# Side-chain preferences of a minibinder against a HIT domain-containing protein

This site on a HIT domain-containing protein mixes exposed hydrocarbon with charged side chains and backbone polar groups, mostly on loops. A partner has to cover the nonpolar surface without stripping water from polar groups that it cannot pair. The binder considered here is a helical minibinder of 69 residues.

Target sequence: MQGDTIFGKIVRGEIPTDFVYQDDLCVCIKDINPQAPVHLLVIPRKPIARLVDASPEDQALLGHLMLKAGEIARSAGCGDAFRLVINNGEQAGQTVFHLHLHILGNKVYTESGLGM

Starting binder sequence: MSERELRYQLLNLEAYMQYQFGYLARKFAEAKGGEIEKLERQFEKFLRDFGRDVEEFLRNLEEYIRRNQ

Co-folded model of the target and the binder:
């Protein structure tokens, strides 16, 4: 798959964006259509289309994303309770084909409510 | 470009448009003084960039149709 994405443009600084966090490997922005009182997106700068498209060489990047998601959730006030969601593929609700992790916080979740 | 890749490209275009309209609508609601002129320039840039992305999609679609005749 090729063609640019909105997240590709954001991580390259081509679109004005309010960053919650950024480093050399990733950025974090607010979701434009929040599904929880805290809804953030952690986005790698590397344009991996889907989680399943990642390769073994991406292991350190993926670990970095997981660790940063926890740090960002704490900074947003939901470090004690949040969900981390990756939608892989259009039938799982993926709408931008640039890997991103959803942080969902300040909402009470139960195991029976794994769906959104 | 495959049919799946074209479909993904079209979904990415939709997300791009939704993000920019959502961002501009929020910033317009928050805008004070001279910030309106900055938002106008941002919207004009978006229209040019989005237009180029649409043209790229149309070229890819035409090529796909040609290859599958």
């Amino acid at each position: 798959m090729q063609g640019d994405t909105i997240f590709g443009k954001i991580v390259r600084g081509e679109i004005p964006t309010d960053f919650v966090y950024q480093d050399d490997l990733c950025v974090c922005i607010k979701d434009i259509n929040p599904q929880a009182p805290v809804h953030l997106l952690v986005i790698p700068r590397k344009p991996i289309a889907r989680l399943v498209d990642a390769s073994p060489e991406d292991q350190a990047l993926l670990g970095h994303l997981m660790l940063k998601a926890g740090e960002i959730a704490r900074s947003a006030g939901c470090g004690d309770a949040f969900r981390l969601v990756i939608n892989n593929g259009e039938q799982a609700g993926q709408t931008v084909f640039h890997l991103h992790l959803h942080i969902l916080g300040n909402k009470v979740y139960t195991e029976s409510g794994l769906g959104m | 470009m495959s049919e799946r890749e074209l479909r993904y490209q079209l979904l990415n275009l939709e997300a791009y448009m939704q993000y920019q309209f959502g961002y501009l609508a929020r910033k317009f609601a928050e805008a004070k003084g001279g910030e309106i002129e900055k938002l106008e320039r941002q919207f004009e840039k978006f229209l040019r960039d989005f237009g180029r992305d649409v043209e790229e999609f149309l070229r890819n679609l035409e090529e796909y149709i040609r290859r599958n005749q």

All structures and effects on binding are computed rather than measured, and they may be mistaken. Each variant is made from the best design so far, called the incumbent, and compared with it. Swaps are always in the binder, on its first helix unless stated otherwise, and they carry forward only when the variant ranks higher.

## The isoleucine patch and its flanks

Serine in place of Tyr19 ranks lower than the starting design. The tyrosine ring lies against target Ile6, Ile10 and Ile32, whereas the serine variant cannot be placed reliably on the target. A small polar side chain probably leaves this hydrophobic patch uncovered.

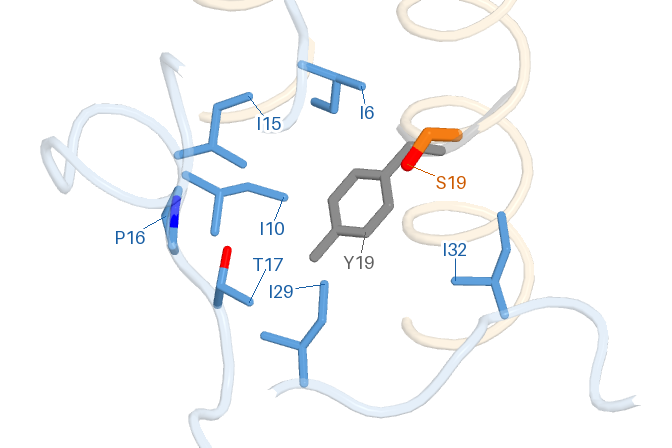
Serine (orange) in place of Tyr19 (gray), with target residues in blue, including Ile6, Ile10 and Ile32. Throughout, dashed lines are the polar contacts of just the one model drawn; some don't hold up in repeat predictions, and the text doesn't count them.

Leucine in place of Glu5 is predicted to be harmless, but no better. The glutamate only grazes target Met1, and the leucine rests against target Gln2. Contact with this end of the target chain appears to be worth little, and Glu5 stays.

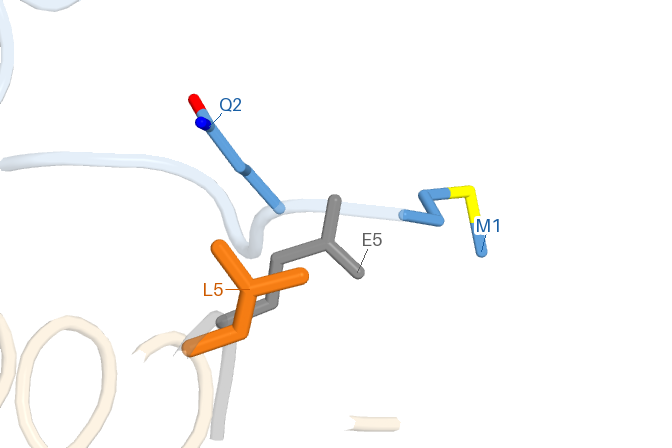
Leucine in place of Glu5, beside target Met1 and Gln2.

With serine in place of Tyr8 and leucine in place of Tyr23, predicted affinity falls sharply. In the incumbent, Tyr8 meets target Phe97 and Tyr23 meets target Pro16, at opposite ends of the interface. The variant has no dependable binding geometry, and the loss of either ring could be responsible.

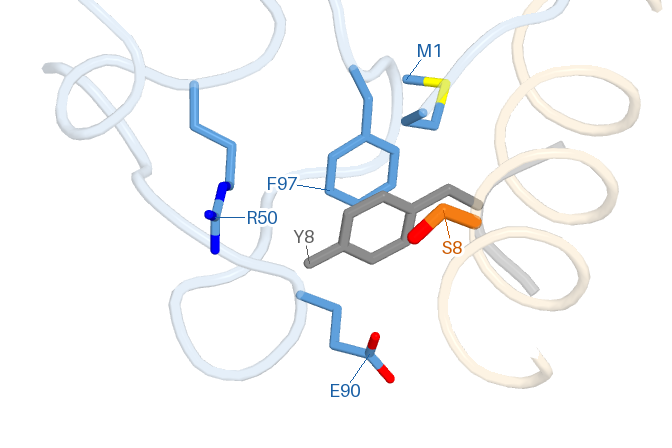
Serine in place of Tyr8, overlaid on the earlier design's pose near target Glu90 and Phe97.

Methionine in place of Glu5, together with isoleucine in place of Tyr16, ranks far lower. Tyr16 spans target Ile6, Lys9 and Ile15, while Glu5 is marginal to the interface. No credible complex emerges for the variant. Since position 5 tolerates leucine, suspicion falls mainly on the missing tyrosine.

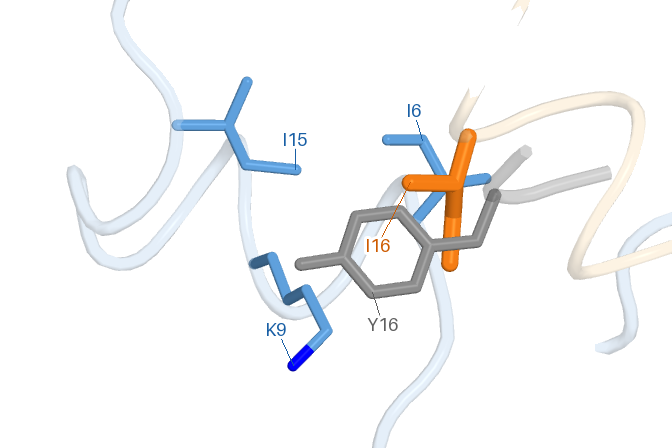
Isoleucine in place of Tyr16, facing target Ile6, Lys9 and Ile15.

## The middle of the binder's first helix

Aspartate in place of Asn12 and phenylalanine in place of Tyr19 are jointly predicted to be helpful, and this variant becomes the incumbent. Position 12 stays against target Thr5, but its hydrogen bond moves from the backbone of target Phe97 to that of target Ile6. Ile6 lies at the start of a helix, where free backbone NH groups commonly welcome a carboxylate. Phe19 keeps the tyrosine's contacts and adds target Ile15 and Thr17. Elsewhere, binder Tyr8 gains contact with target Glu90, and binder Leu11 leaves target Phe97. This comparison alone cannot apportion the gain.

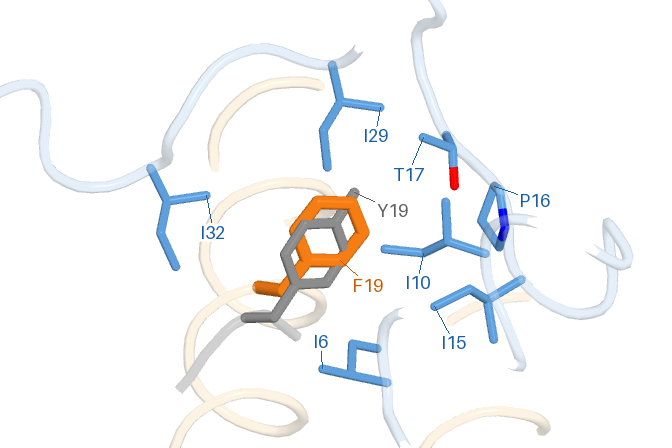
Phenylalanine in place of Tyr19, among target Ile6, Ile10, Ile15, Thr17 and Ile32.

Aspartate in place of Leu11, paired with tyrosine in place of Gln18, is expected to hurt badly. In the incumbent, Leu11 touches target Thr95 and Gln18 hydrogen-bonds to target Asn33. The variant's placement is uncertain. A new negative charge near target Glu90 and a bulky ring beside Asn33 are both plausible liabilities.

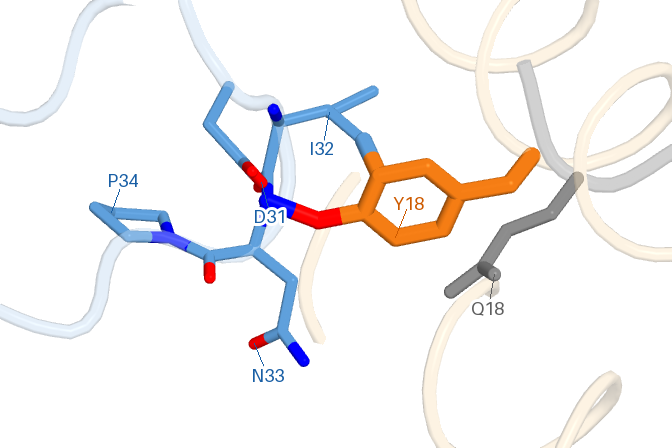
Tyrosine in place of Gln18, beside target Asp31, Ile32, Asn33 and Pro34.

A variant with isoleucine in place of Phe19 and methionine in place of Tyr23 ranks lower. Of the broad patch under the phenylalanine, Ile19 reaches only target Ile6. Met23 merely brushes target Pro16, Thr17 and Ile32, whereas the tyrosine sits firmly on the first two. The salt bridges from binder Arg26 and Lys27 to target Asp18 also disappear, as does the contact of binder Tyr8 with target Glu90. The rings may together help seat the helix.

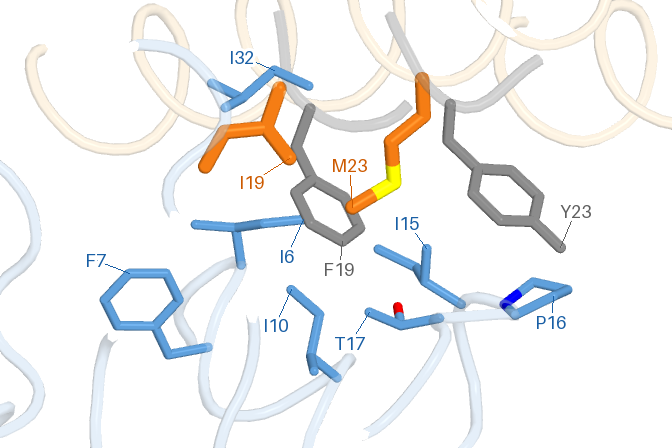
Isoleucine in place of Phe19 and methionine in place of Tyr23, near target Ile6, Pro16, Thr17 and Ile32.

Predicted affinity falls when asparagine returns in place of Asp12. The hydrogen bond switches back to the backbone of target Phe97, binder Leu11 regains that residue, and binder Tyr8 loses target Glu90. This single swap shows that the aspartate contributes in its own right, probably through its bond to the target's Ile6 backbone.

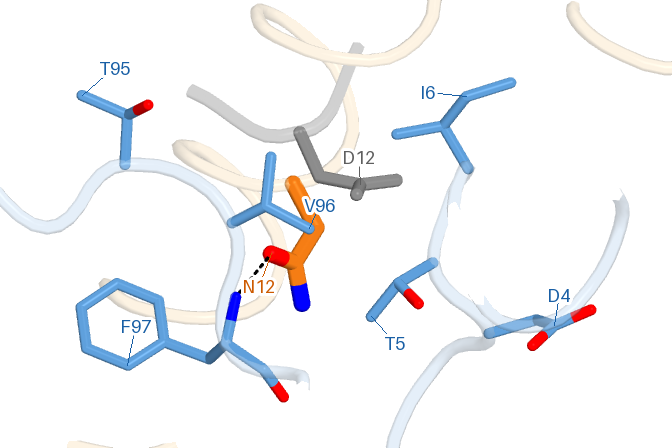
Asparagine in place of Asp12, with target Thr5, Ile6 and Phe97.

## Along the contact face, from target Glu90 to Asp18

Leucine in place of Tyr8 with arginine in place of Tyr16 is predicted to be very harmful. The swaps remove one ring from target Glu90 and Phe97 and another from target Ile6, Lys9 and Ile15, and no well-defined complex remains. Arginine might also be repelled by Lys9, although its effect is not isolated.

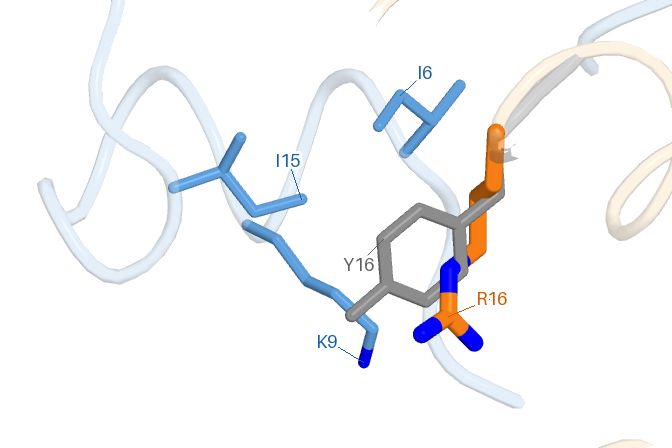
Arginine in place of Tyr16, near target Ile6, Lys9 and Ile15.

Lysine in place of Tyr8 with isoleucine in place of Tyr16 ranks far lower. The same ring contacts are given up, and the binder again lacks a reliable position. Here position 16 is uncharged, so the loss of aromatic surface is a simpler explanation for both variants than repulsion.

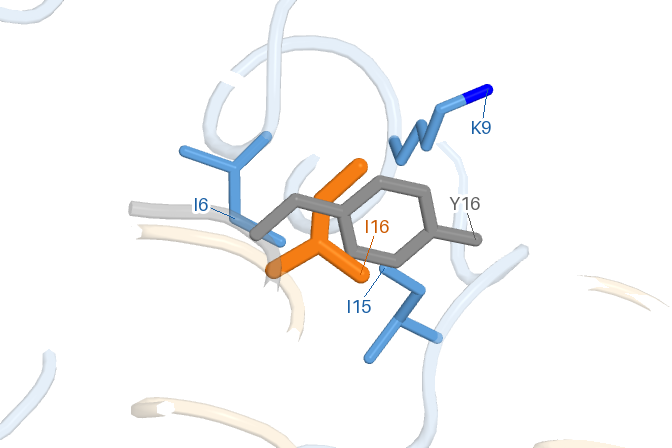
Isoleucine in place of Tyr16, with target Ile6, Lys9 and Ile15.

Putting valine in place of Gln20 and arginine in place of Lys27 is expected to hurt. Gln20 lies along target Ile15, and Lys27 pairs with target Asp18. Arginine preserves the charge, whereas valine shortens the side chain and suits a helix less well, but the modelled complex is too uncertain to show which matters.

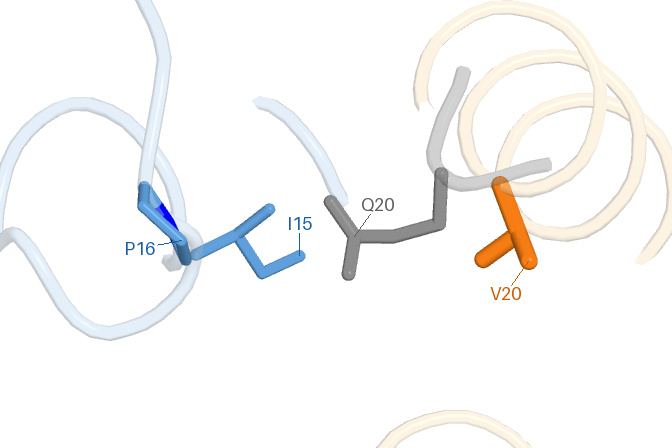
Valine in place of Gln20, beside target Ile15 and Pro16.

With tryptophan in place of Leu11, predicted affinity rises, and the swap is carried forward. The indole keeps the leucine's contact with target Thr95 and extends to target Glu90. Binder Tyr8 also gains a hydrogen bond to Glu90 and a contact with target Met1. The larger ring probably covers this loop more fully and may help orient its neighbour.

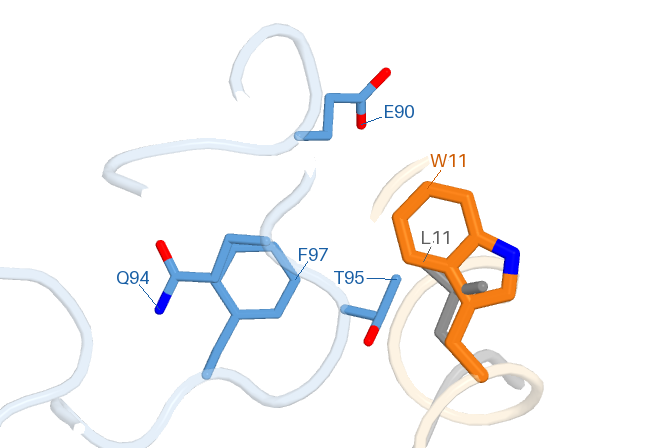
Tryptophan in place of Leu11, with target Glu90, Gln94, Thr95 and Phe97.

Isoleucine in place of Gln20, combined with leucine in place of Asp53 on the second helix, ranks lower. Ile20 still meets target Ile15, but Leu53 offers target Lys9 only nonpolar contact where the aspartate forms a salt bridge. Binder Tyr8 also loses target Met1. The missing charge pair is a reasonable explanation, though both variants that replace Gln20 fare worse.

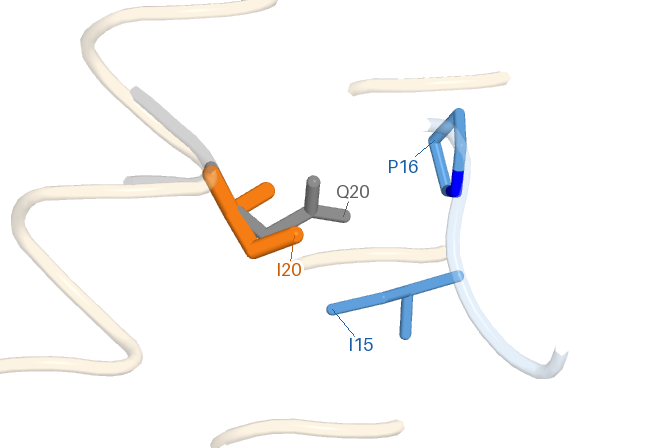
Isoleucine in place of Gln20, beside target Ile15 and Pro16.

## The centre and rims of the interface

Valine in place of Ala15 and phenylalanine in place of Leu24 are together expected to help, and both enter the incumbent. The alanine scarcely reaches target Ile6 and Val96, while valine fits against both. At the rim, Phe24 settles on target Pro16, whereas the leucine has no consistent partner. Binder Asp12 also packs against target Ile6. Each swap adds nonpolar contact, so either or both may account for the gain.

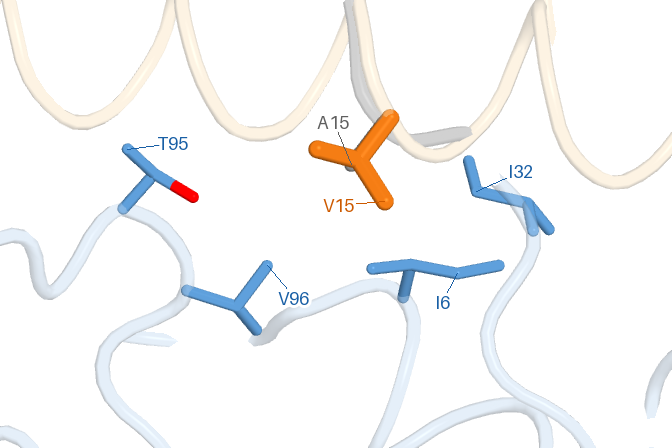
Valine in place of Ala15, among target Ile6, Ile32, Thr95 and Val96.

Arginine in place of Tyr8 and tryptophan in place of Lys27 make predicted affinity fall steeply. Tyr8 hydrogen-bonds to target Glu90 and lies against target Phe97, while Lys27 forms a salt bridge with target Asp18. Although arginine could in principle pair with Glu90, the variant yields no trustworthy arrangement, and the two effects cannot be separated.

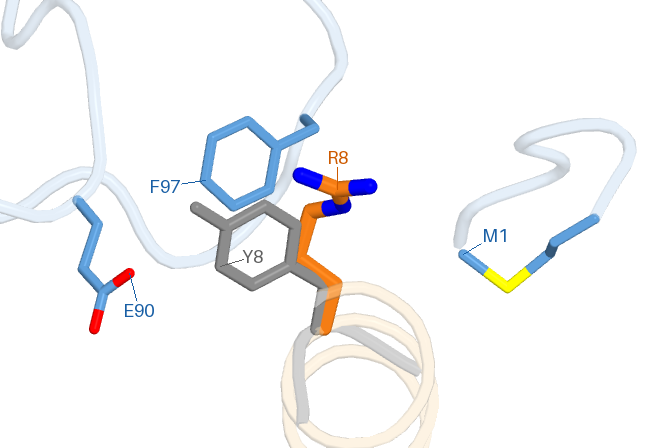
Arginine in place of Tyr8, overlaid on the earlier design's pose near target Met1, Glu90 and Phe97.

Leucine in place of Tyr16 ranks far lower. It retains target Ile6 but loses target Lys9 and Ile15. Packing around Ile6 also shifts, with binder Phe19 gaining contact and binder Asp12 losing it. This lone swap suggests that hydrophobicity is insufficient at position 16 without the reach of the tyrosine.

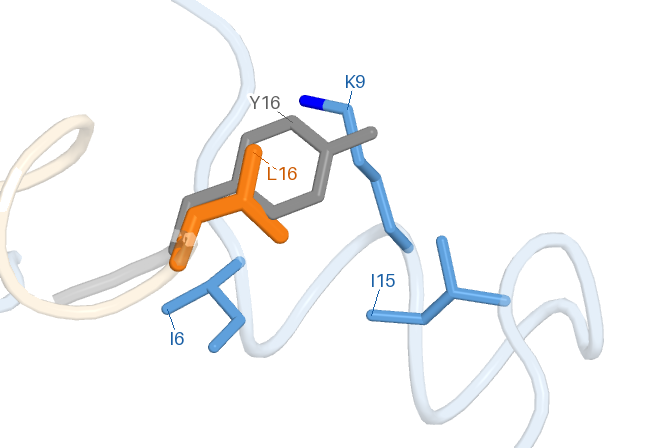
Leucine in place of Tyr16, facing target Ile6, Lys9 and Ile15.

Serine in place of Phe24 is predicted to be strongly harmful. The ring on target Pro16 is gone, and the binder can no longer be positioned with confidence. That contact does not fully explain the drop, since earlier incumbents manage with a leucine that lacks it. Serine may also weaken the helix or the binder's own packing.

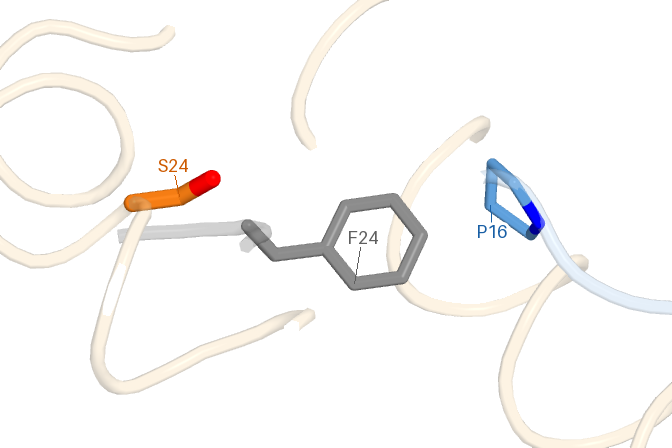
Serine in place of Phe24, overlaid on the earlier design's pose beside target Pro16.

## The whole interface

The best design ranks far higher than the start and has a confidently predicted interface. It carries forward Trp11, Asp12, Val15, Phe19 and Phe24.

Final binder sequence: MSERELRYQLWDLEVYMQFQFGYFARKFAEAKGGEIEKLERQFEKFLRDFGRDVEEFLRNLEEYIRRNQ

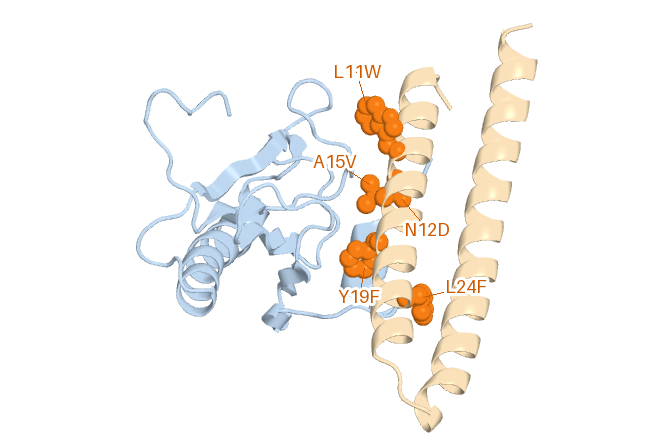
The final complex, with the target in pale blue, the binder in pale orange and side chains that differ from the start as orange spheres.

The predictions favor a helix with an extended aromatic face. At its centre, Tyr16 and Phe19 cover the target's isoleucines, compact Val15 meets target Ile6 and Val96, and Asp12 bonds to the target's Ile6 backbone. At one end, Tyr8 and Trp11 engage the target loop from Glu90 to Phe97. At the other, Tyr23 and Phe24 cover target Pro16, whose backbone hydrogen-bonds to binder Gln20. Complementary charges line the edge: Arg7 with target Glu90, Arg26 and Lys27 with target Asp18, and Asp53 with target Lys9.

Single swaps support tryptophan over leucine at 11, aspartate over asparagine at 12 and tyrosine over leucine at 16, and they argue against serine at 19 or 24. Paired swaps suggest, less directly, avoiding nonaromatic residues at 8 and 23, an acid at 11, β-branched residues at 20 and the removal of edge salt bridges. Position 5 appears to matter little.